# Designing a minibinder against a DUF2262 protein

The surface this binder covers combines a strand at the very end of the target chain with neighbouring helices and loops, and it mixes hydrophobic side chains with charged ones. The target is a DUF2262 domain-containing protein from Apibacter adventoris, and the sequence shown may be only one domain of it. The binder, an 81-residue minibinder, lays its first helix across this surface and pairs a short strand with the target's.

Target sequence: MNHMEFINNFQIKNNQLIGVMTIPNLYDSVEFSFNIEKKAADISDFKELINKSKDFIIQLDKNKISKITTFVSEEITDAAYEGIDYEYSKQDIYKLKNDLKIKRINFYNEDMIIFFESNKIFTEMKISCQMDYEFNIEDITVG

Starting design: MERLTEEEREAERNAIRAPLLKFAAEDLREEYERELQGDRGLSPAERQAYEDEIARLEQLARYYANEAGPSDYSYSVYRKR

Predicted starting complex, target first:
Amino acid sequence: MNHMEFINNFQIKNNQLIGVMTIPNLYDSVEFSFNIEKKAADISDFKELINKSKDFIIQLDKNKISKITTFVSEEITDAAYEGIDYEYSKQDIYKLKNDLKIKRINFYNEDMIIFFESNKIFTEMKISCQMDYEFNIEDITVG
Amino acid sequence: MERLTEEEREAERNAIRAPLLKFAAEDLREEYERELQGDRGLSPAERQAYEDEIARLEQLARYYANEAGPSDYSYSVYRKR
């Protein structure tokens, strides 16, 4: 397989190209959107953003995913236990990490938002991570 | 920026922490249930202690399940400086 089967089952709505992709060597289907500043006429209007995102996705291997999910799990666990008389361990972090699965990535010109599902722990809430194209995490939100 | 009461801030912290603590209690209860089913030769007192702790963990998980309901708020747990 070349790099990935990109842009399957897509539709265009105003400023968005929305679809589902399969990332080789990672997980099942990942939802995606590409978001531009103007109303799109066709897929060619997304070409620059798609190419930029391809470079990011090629680098998003198992090691990168593990580093991202570890960082997200650490920050959530640390925030959840802040100010209480309970000393969490690496086991607590890894239990959350092992429950995180990338569900969706919304790509923008300068950054993206990665949404995680957590089917055993955060079943009623969403976990999102804002990241730039150089793998710097800008924000993590639960809610 | 909304000004939250201390009660509201504690509720937000509980909403995030409760899913983690519910899962931890359930995970430990399952481990203790496996110990009861194992071939370990537990004394009657040891067996009773496991059963008591299993019951306690079930109550704790139920408590946190009630605390872990949906929230109208999103909570930023990290932001780059």

Every structure and outcome here is a computational prediction, and none comes from an assay. Each variant makes one replacement in the best design so far and is compared with that design.

## The first helix and the middle of the strand

The binder's A15, in the first helix, only grazes the target's M125. Would ordering A15I give me a better binder than I have now?

No, the prediction is an equivalent binder. Isoleucine reaches M125 and rests against it, but this added hydrophobic contact seems to be worth little. The starting design stays.

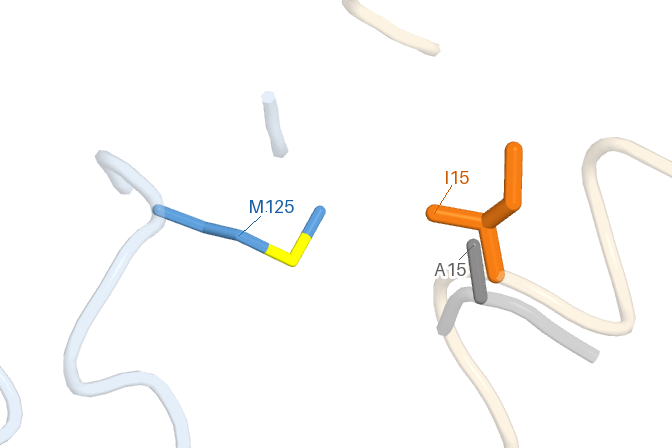
A15I beside the target's M125, with the old side chain in gray, the new one in orange and target residues in blue. These views use one predicted model apiece and draw its polar contacts as dashes; the text counts only contacts that most of the models share.

With the same alanine making only light contact with M125, does A15M raise, lower or preserve predicted binding?

It preserves it. Methionine is longer and more flexible, yet it too only brushes the target's M125. Extra hydrophobic bulk appears to gain nothing here, and alanine remains.

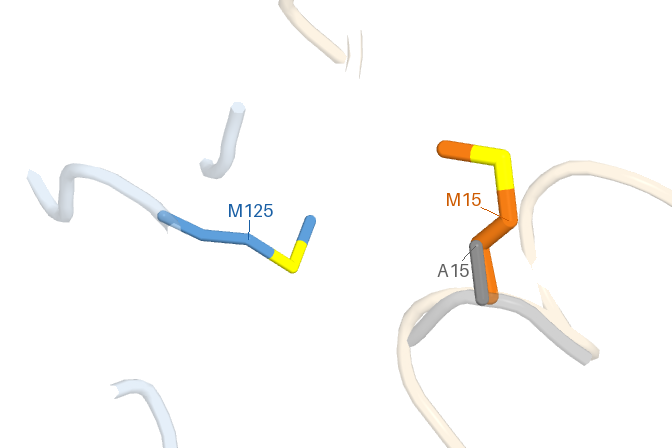
A15M beside the target's M125.

The binder's V77, in the strand, lies against the target's E75, I76, A79 and I140 and pairs with the backbone of I140. Does V77S improve predicted binding?

No, it is predicted to be roughly neutral. Serine keeps the pairing and the E75 contact, and it adds hydrogen bonds to D139 and the I140 backbone. The binder's Y75 gains contacts with the target's E75, A79 and V142, while the binder's Y78 loses F71, E75 and I137. The gains plausibly cancel the lost packing, and the replacement is not kept.

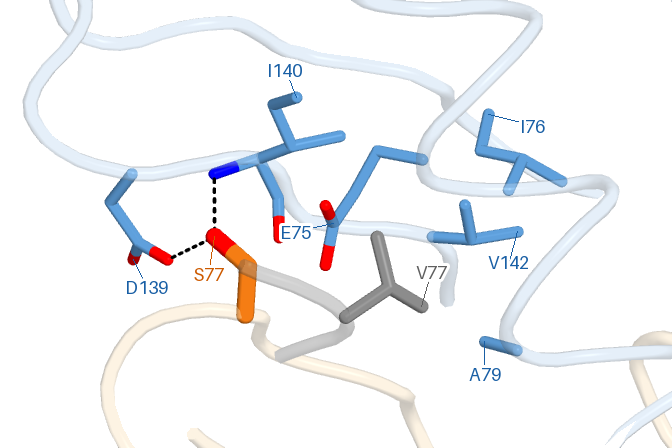
V77S with the target's E75, I76, A79, D139, I140 and V142.

Back in the helix, the binder's R17 leans on the target's A80 and I84 and hydrogen-bonds to the A80 backbone. Is modelled binding gained or reduced with R17K?

Neither, as predicted binding is about unchanged. Lysine keeps the packing and bonds to the backbone of E82 instead. Nearby, the binder's I16 picks up A79 and V142, and its L20 loses L96 but gains a hydrogen bond with Y81. One long, positive side chain can apparently stand in for another, and arginine stays.

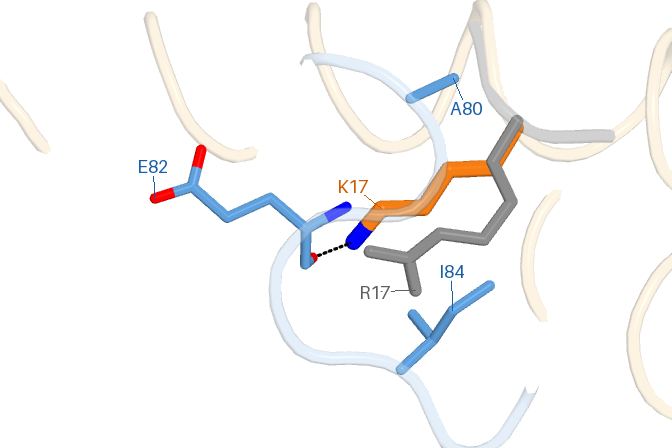
R17K with the target's A80, E82 and I84.

Would one expect R17D, which replaces that same arginine against A80 and I84, to bind less well than the best design so far?

Yes, far weaker binding is predicted. The modelled complex is too uncertain for its contacts to be read. Aspartate is short and is a poor helix former, and it would put a negative charge near backbone oxygens and the target's E82. Any of these could explain the loss, and the variant is dropped.

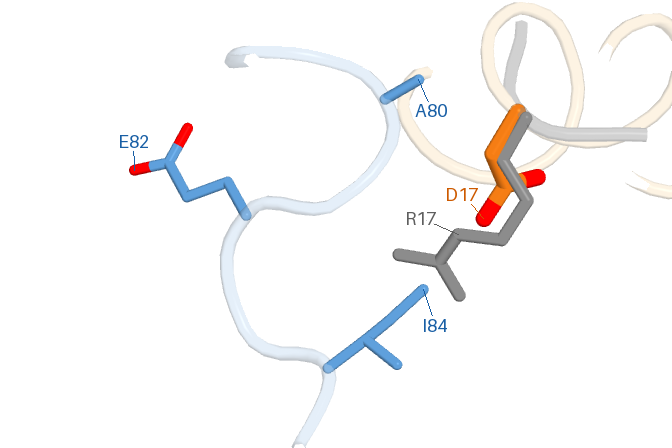
R17D with the target's A80, E82 and I84.

The binder's A15 still sits at the fringe of the target's M125. Would I get a better binder by ordering A15K?

Yes, a better binder is predicted, and it becomes the best design so far. Lysine itself only skims M125. Elsewhere, the binder's I16 trades the target's A80 for V142, L20 gains T77, D27 sits closer against K95, and F23 loses K120.

The lysine's own contacts do not explain the gain. Since isoleucine and methionine make no difference, its charge may be what helps, perhaps because the target is acidic overall.

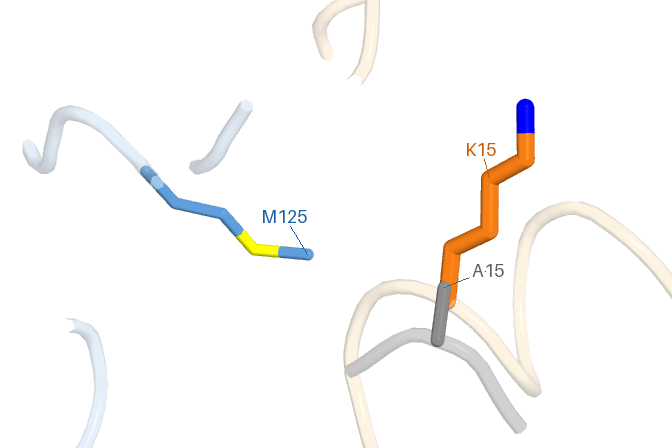
A15K beside the target's M125.

## The length of the strand and the helix's hydrophobic face

In the loop leading into the strand, the binder's S74 lightly touches the target's T141, V142 and G143. Is S74V predicted to raise, lower or preserve binding?

It is predicted to preserve it. Valine settles against T141, but this contact at the margin of the interface seems to add little. The design carrying only A15K remains the best so far.

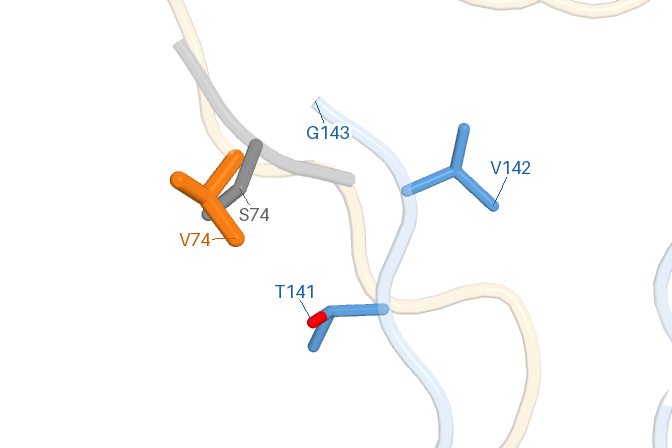
S74V with the target's T141, V142 and G143.

The binder's Y75 begins the strand and pairs, backbone to backbone, with the target's V142. Does Y75Q improve computed binding?

No, it makes predicted binding worse. Glutamine keeps the pairing, and the binder's I16 gains F122. However, L20 loses the target's T77, V77 loses E75, and D27 no longer presses against K95. Tyrosine favors strands more than glutamine does and may help hold the binder in shape, which could account for such scattered changes. It stays.

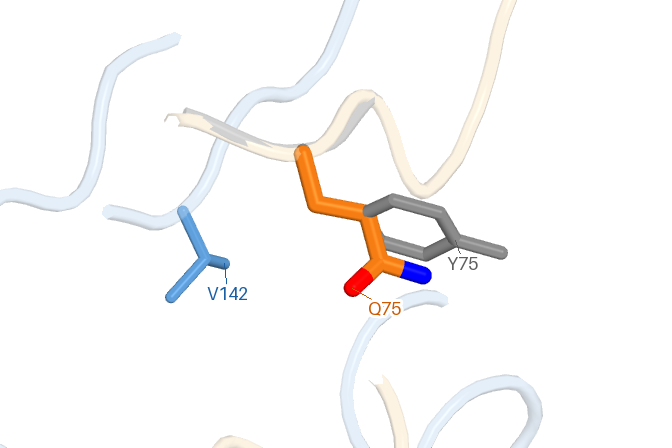
Y75Q beside the target's V142.

The binder's L20 projects from the helix into a largely hydrophobic patch formed by the target's T77, A80, L96, I121 and F122. Is modelled binding gained or reduced with L20I?

It is reduced in the prediction. Isoleucine retains only F122, and the binder's I16 shifts from V142 to A80. The two side chains are the same size, but isoleucine branches next to the backbone, so it probably cannot fill the patch as leucine does. Leucine is retained.

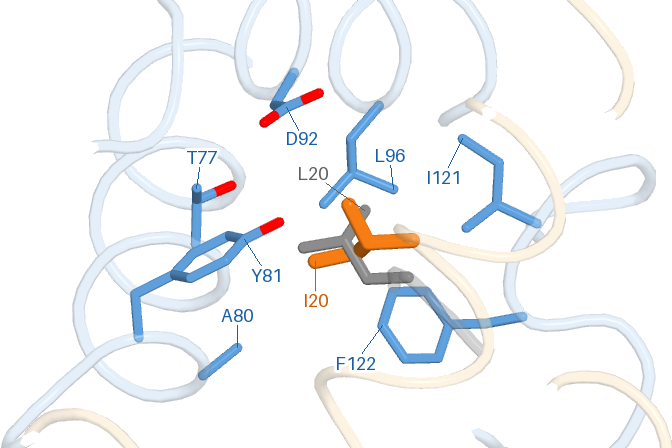
L20I with the target's T77, A80, Y81, D92, L96, I121 and F122.

The binder's Y78 spreads over the target's F71, E75 and I137 through I140, and it pairs with the I140 backbone. Should one expect Y78A to bind less well than the best design so far?

Yes, weaker binding is predicted. Alanine makes only faint contact with D139 and I140, and its backbone pairing is gone. The neighbours loosen too: the binder's V77 loses I76, R79 loses its salt bridge to D139, and K80 loses its backbone bond to E138. The aromatic ring likely anchors this whole stretch, so tyrosine stays.

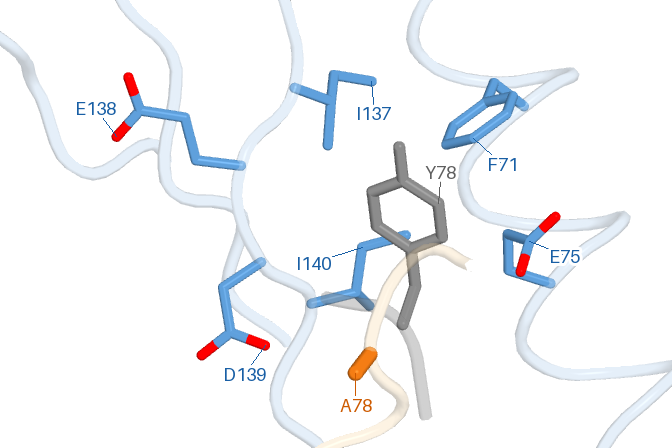
Y78A with the target's F71, E75, I137, E138, D139 and I140.

Returning to the binder's S74, which brushes the target's T141, V142 and G143, would ordering S74T give me a better binder?

No, a worse binder is predicted. Threonine rests on T141 just as valine does, although valine is neutral. The contacts do not explain the difference, and branching alone cannot, since both side chains are branched. Serine remains.

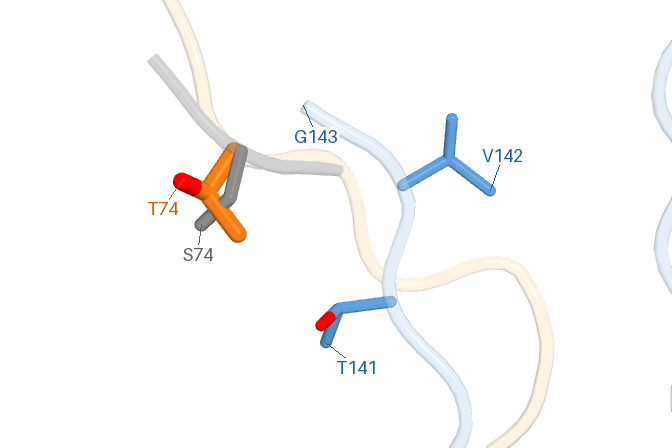
S74T with the target's T141, V142 and G143.

The binder's V77 is tucked against the target's E75, I76, A79 and I140. Is V77I expected to raise, lower or preserve binding?

It lowers predicted binding. Isoleucine touches the same residues and keeps the backbone pairing with I140, so its extra carbon finds no new partner. A reasonable inference is that the space is already full and more bulk crowds it. The variant is set aside.

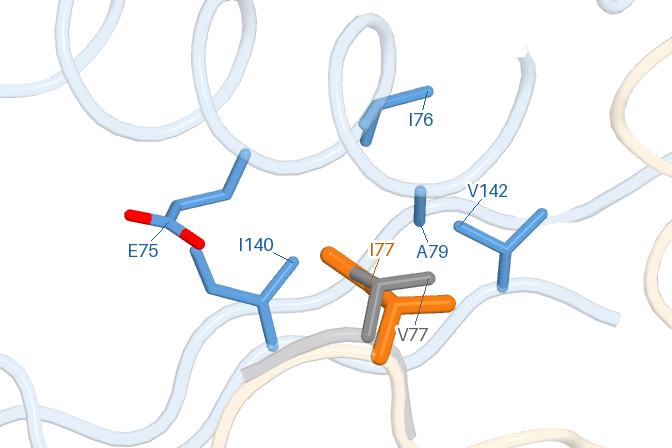
V77I with the target's E75, I76, A79, I140 and V142.

One step along the strand, the binder's S76 hydrogen-bonds to the target's D139. Does S76H improve modelled binding?

No, it is roughly neutral in the prediction. Histidine bonds to both D139 and T141, and the binder's V77 gains contact with V142. Hydrogen bonds near the surface compete with water, which may be why an added one brings no clear benefit. Serine is kept.

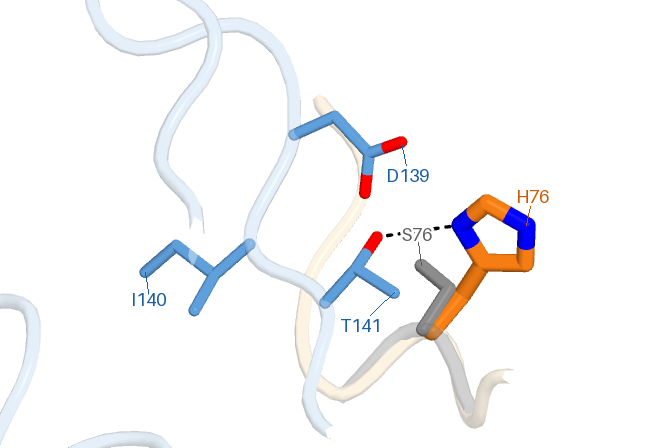
S76H with the target's D139, I140 and T141.

## Along the target helix that carries I76 and A80

In the best design so far, the binder's R17 lies against the target's A80 and I84 and hydrogen-bonds to the E82 backbone. Is predicted binding gained or reduced with R17L?

Neither, with computed binding about the same. Leucine gives up the hydrogen bond but keeps A80 and I84 and adds Y81. The binder's I16 gains A80 and F122, L20 trades T77 for Y81, and V77 loses E75. Positive charge therefore seems dispensable here if a helix-friendly side chain supplies the packing. Arginine stays.

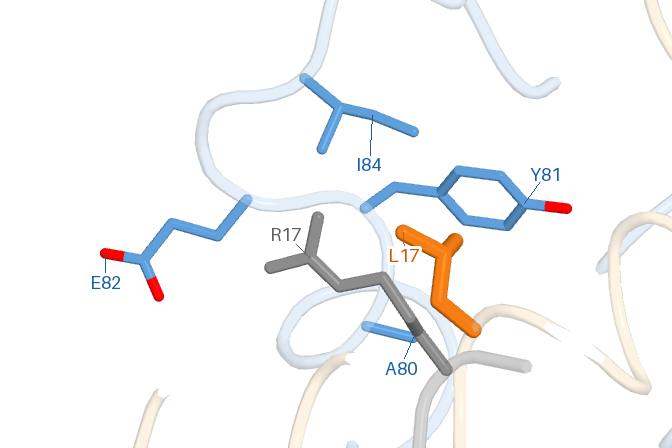
R17L with the target's A80, Y81, E82 and I84.

Is R17P, which also removes the arginine that meets A80, I84 and the E82 backbone, expected to bind less well than the best design so far?

Yes, far weaker binding is predicted. Proline still touches A80 and I84 but makes no hydrogen bond. The binder's I16 gains A80 and F122 and its F23 gains K120, while L20 loses T77, V77 loses E75 and D27 eases off K95.

Leucine lacks the hydrogen bond too and is tolerated, so the likelier cause is that proline, with no backbone NH, disrupts the helix. The variant is discarded.

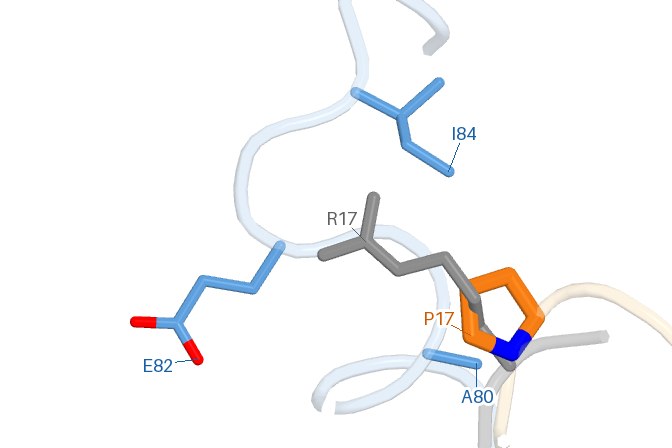
R17P with the target's A80, E82 and I84.

The binder's V77 still nestles among the target's E75, I76, A79 and I140. Would ordering V77A give me a better binder than I have now?

Yes, a far better binder is predicted, and the replacement is kept. Alanine lets go of E75 and A79 but holds I76, I140 and the backbone pairing. The binder's I16 now reaches M125 and G143, and L60 in its second helix meets Y86, although P19 loses F122.

A smaller side chain probably lets the binder seat more closely, which fits the predicted loss with isoleucine. Serine, tried before A15K was present, is small too but only neutral, perhaps because its hydroxyl suits this hydrophobic spot less well.

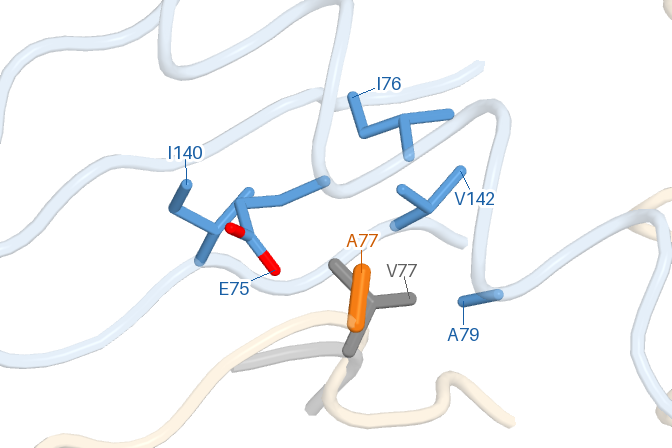
V77A with the target's E75, I76, A79, I140 and V142.

## What this target wants

The best design overall carries A15K and V77A. It is predicted to bind far better than the starting design, and its interface is modelled with confidence.

Final design: MERLTEEEREAERNKIRAPLLKFAAEDLREEYERELQGDRGLSPAERQAYEDEIARLEQLARYYANEAGPSDYSYSAYRKR

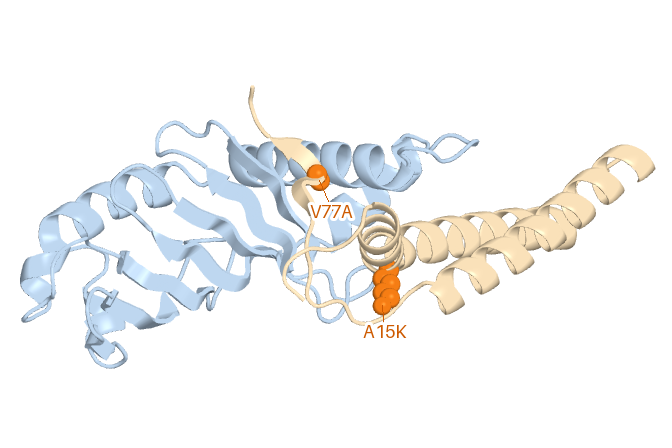
The whole final complex, with the target in pale blue, the binder in pale orange and the side chains that differ from the start as orange spheres.

The predictions favor a binder strand that pairs with the target's E138, I140 and V142. On that strand they favor tyrosine at 75, a broad aromatic anchor at 78, and a small nonpolar side chain at 77 against the target's I76 and I140. Serine or histidine serves at 76, and serine or valine at 74.

In the binder's helix, they favor leucine at 20 for the patch around the target's L96, I121 and F122. Position 17 accepts arginine, lysine or leucine over A80 and I84, and lysine is preferred at 15. The final model also shows hydrophobic contacts from the binder's I16, P19, L21 and F23, and salt bridges from its R13, D27 and R79 to the target's E82, K95 and D139 respectively, though none of these positions is varied.

The predictions argue most strongly against aspartate or proline at 17. They also disfavor isoleucine at 20 or 77, threonine at 74, glutamine at 75 and alanine at 78. Simply adding contacts at the rim brings no predicted gain on this target, where the fit of the helix and strand appears to matter more.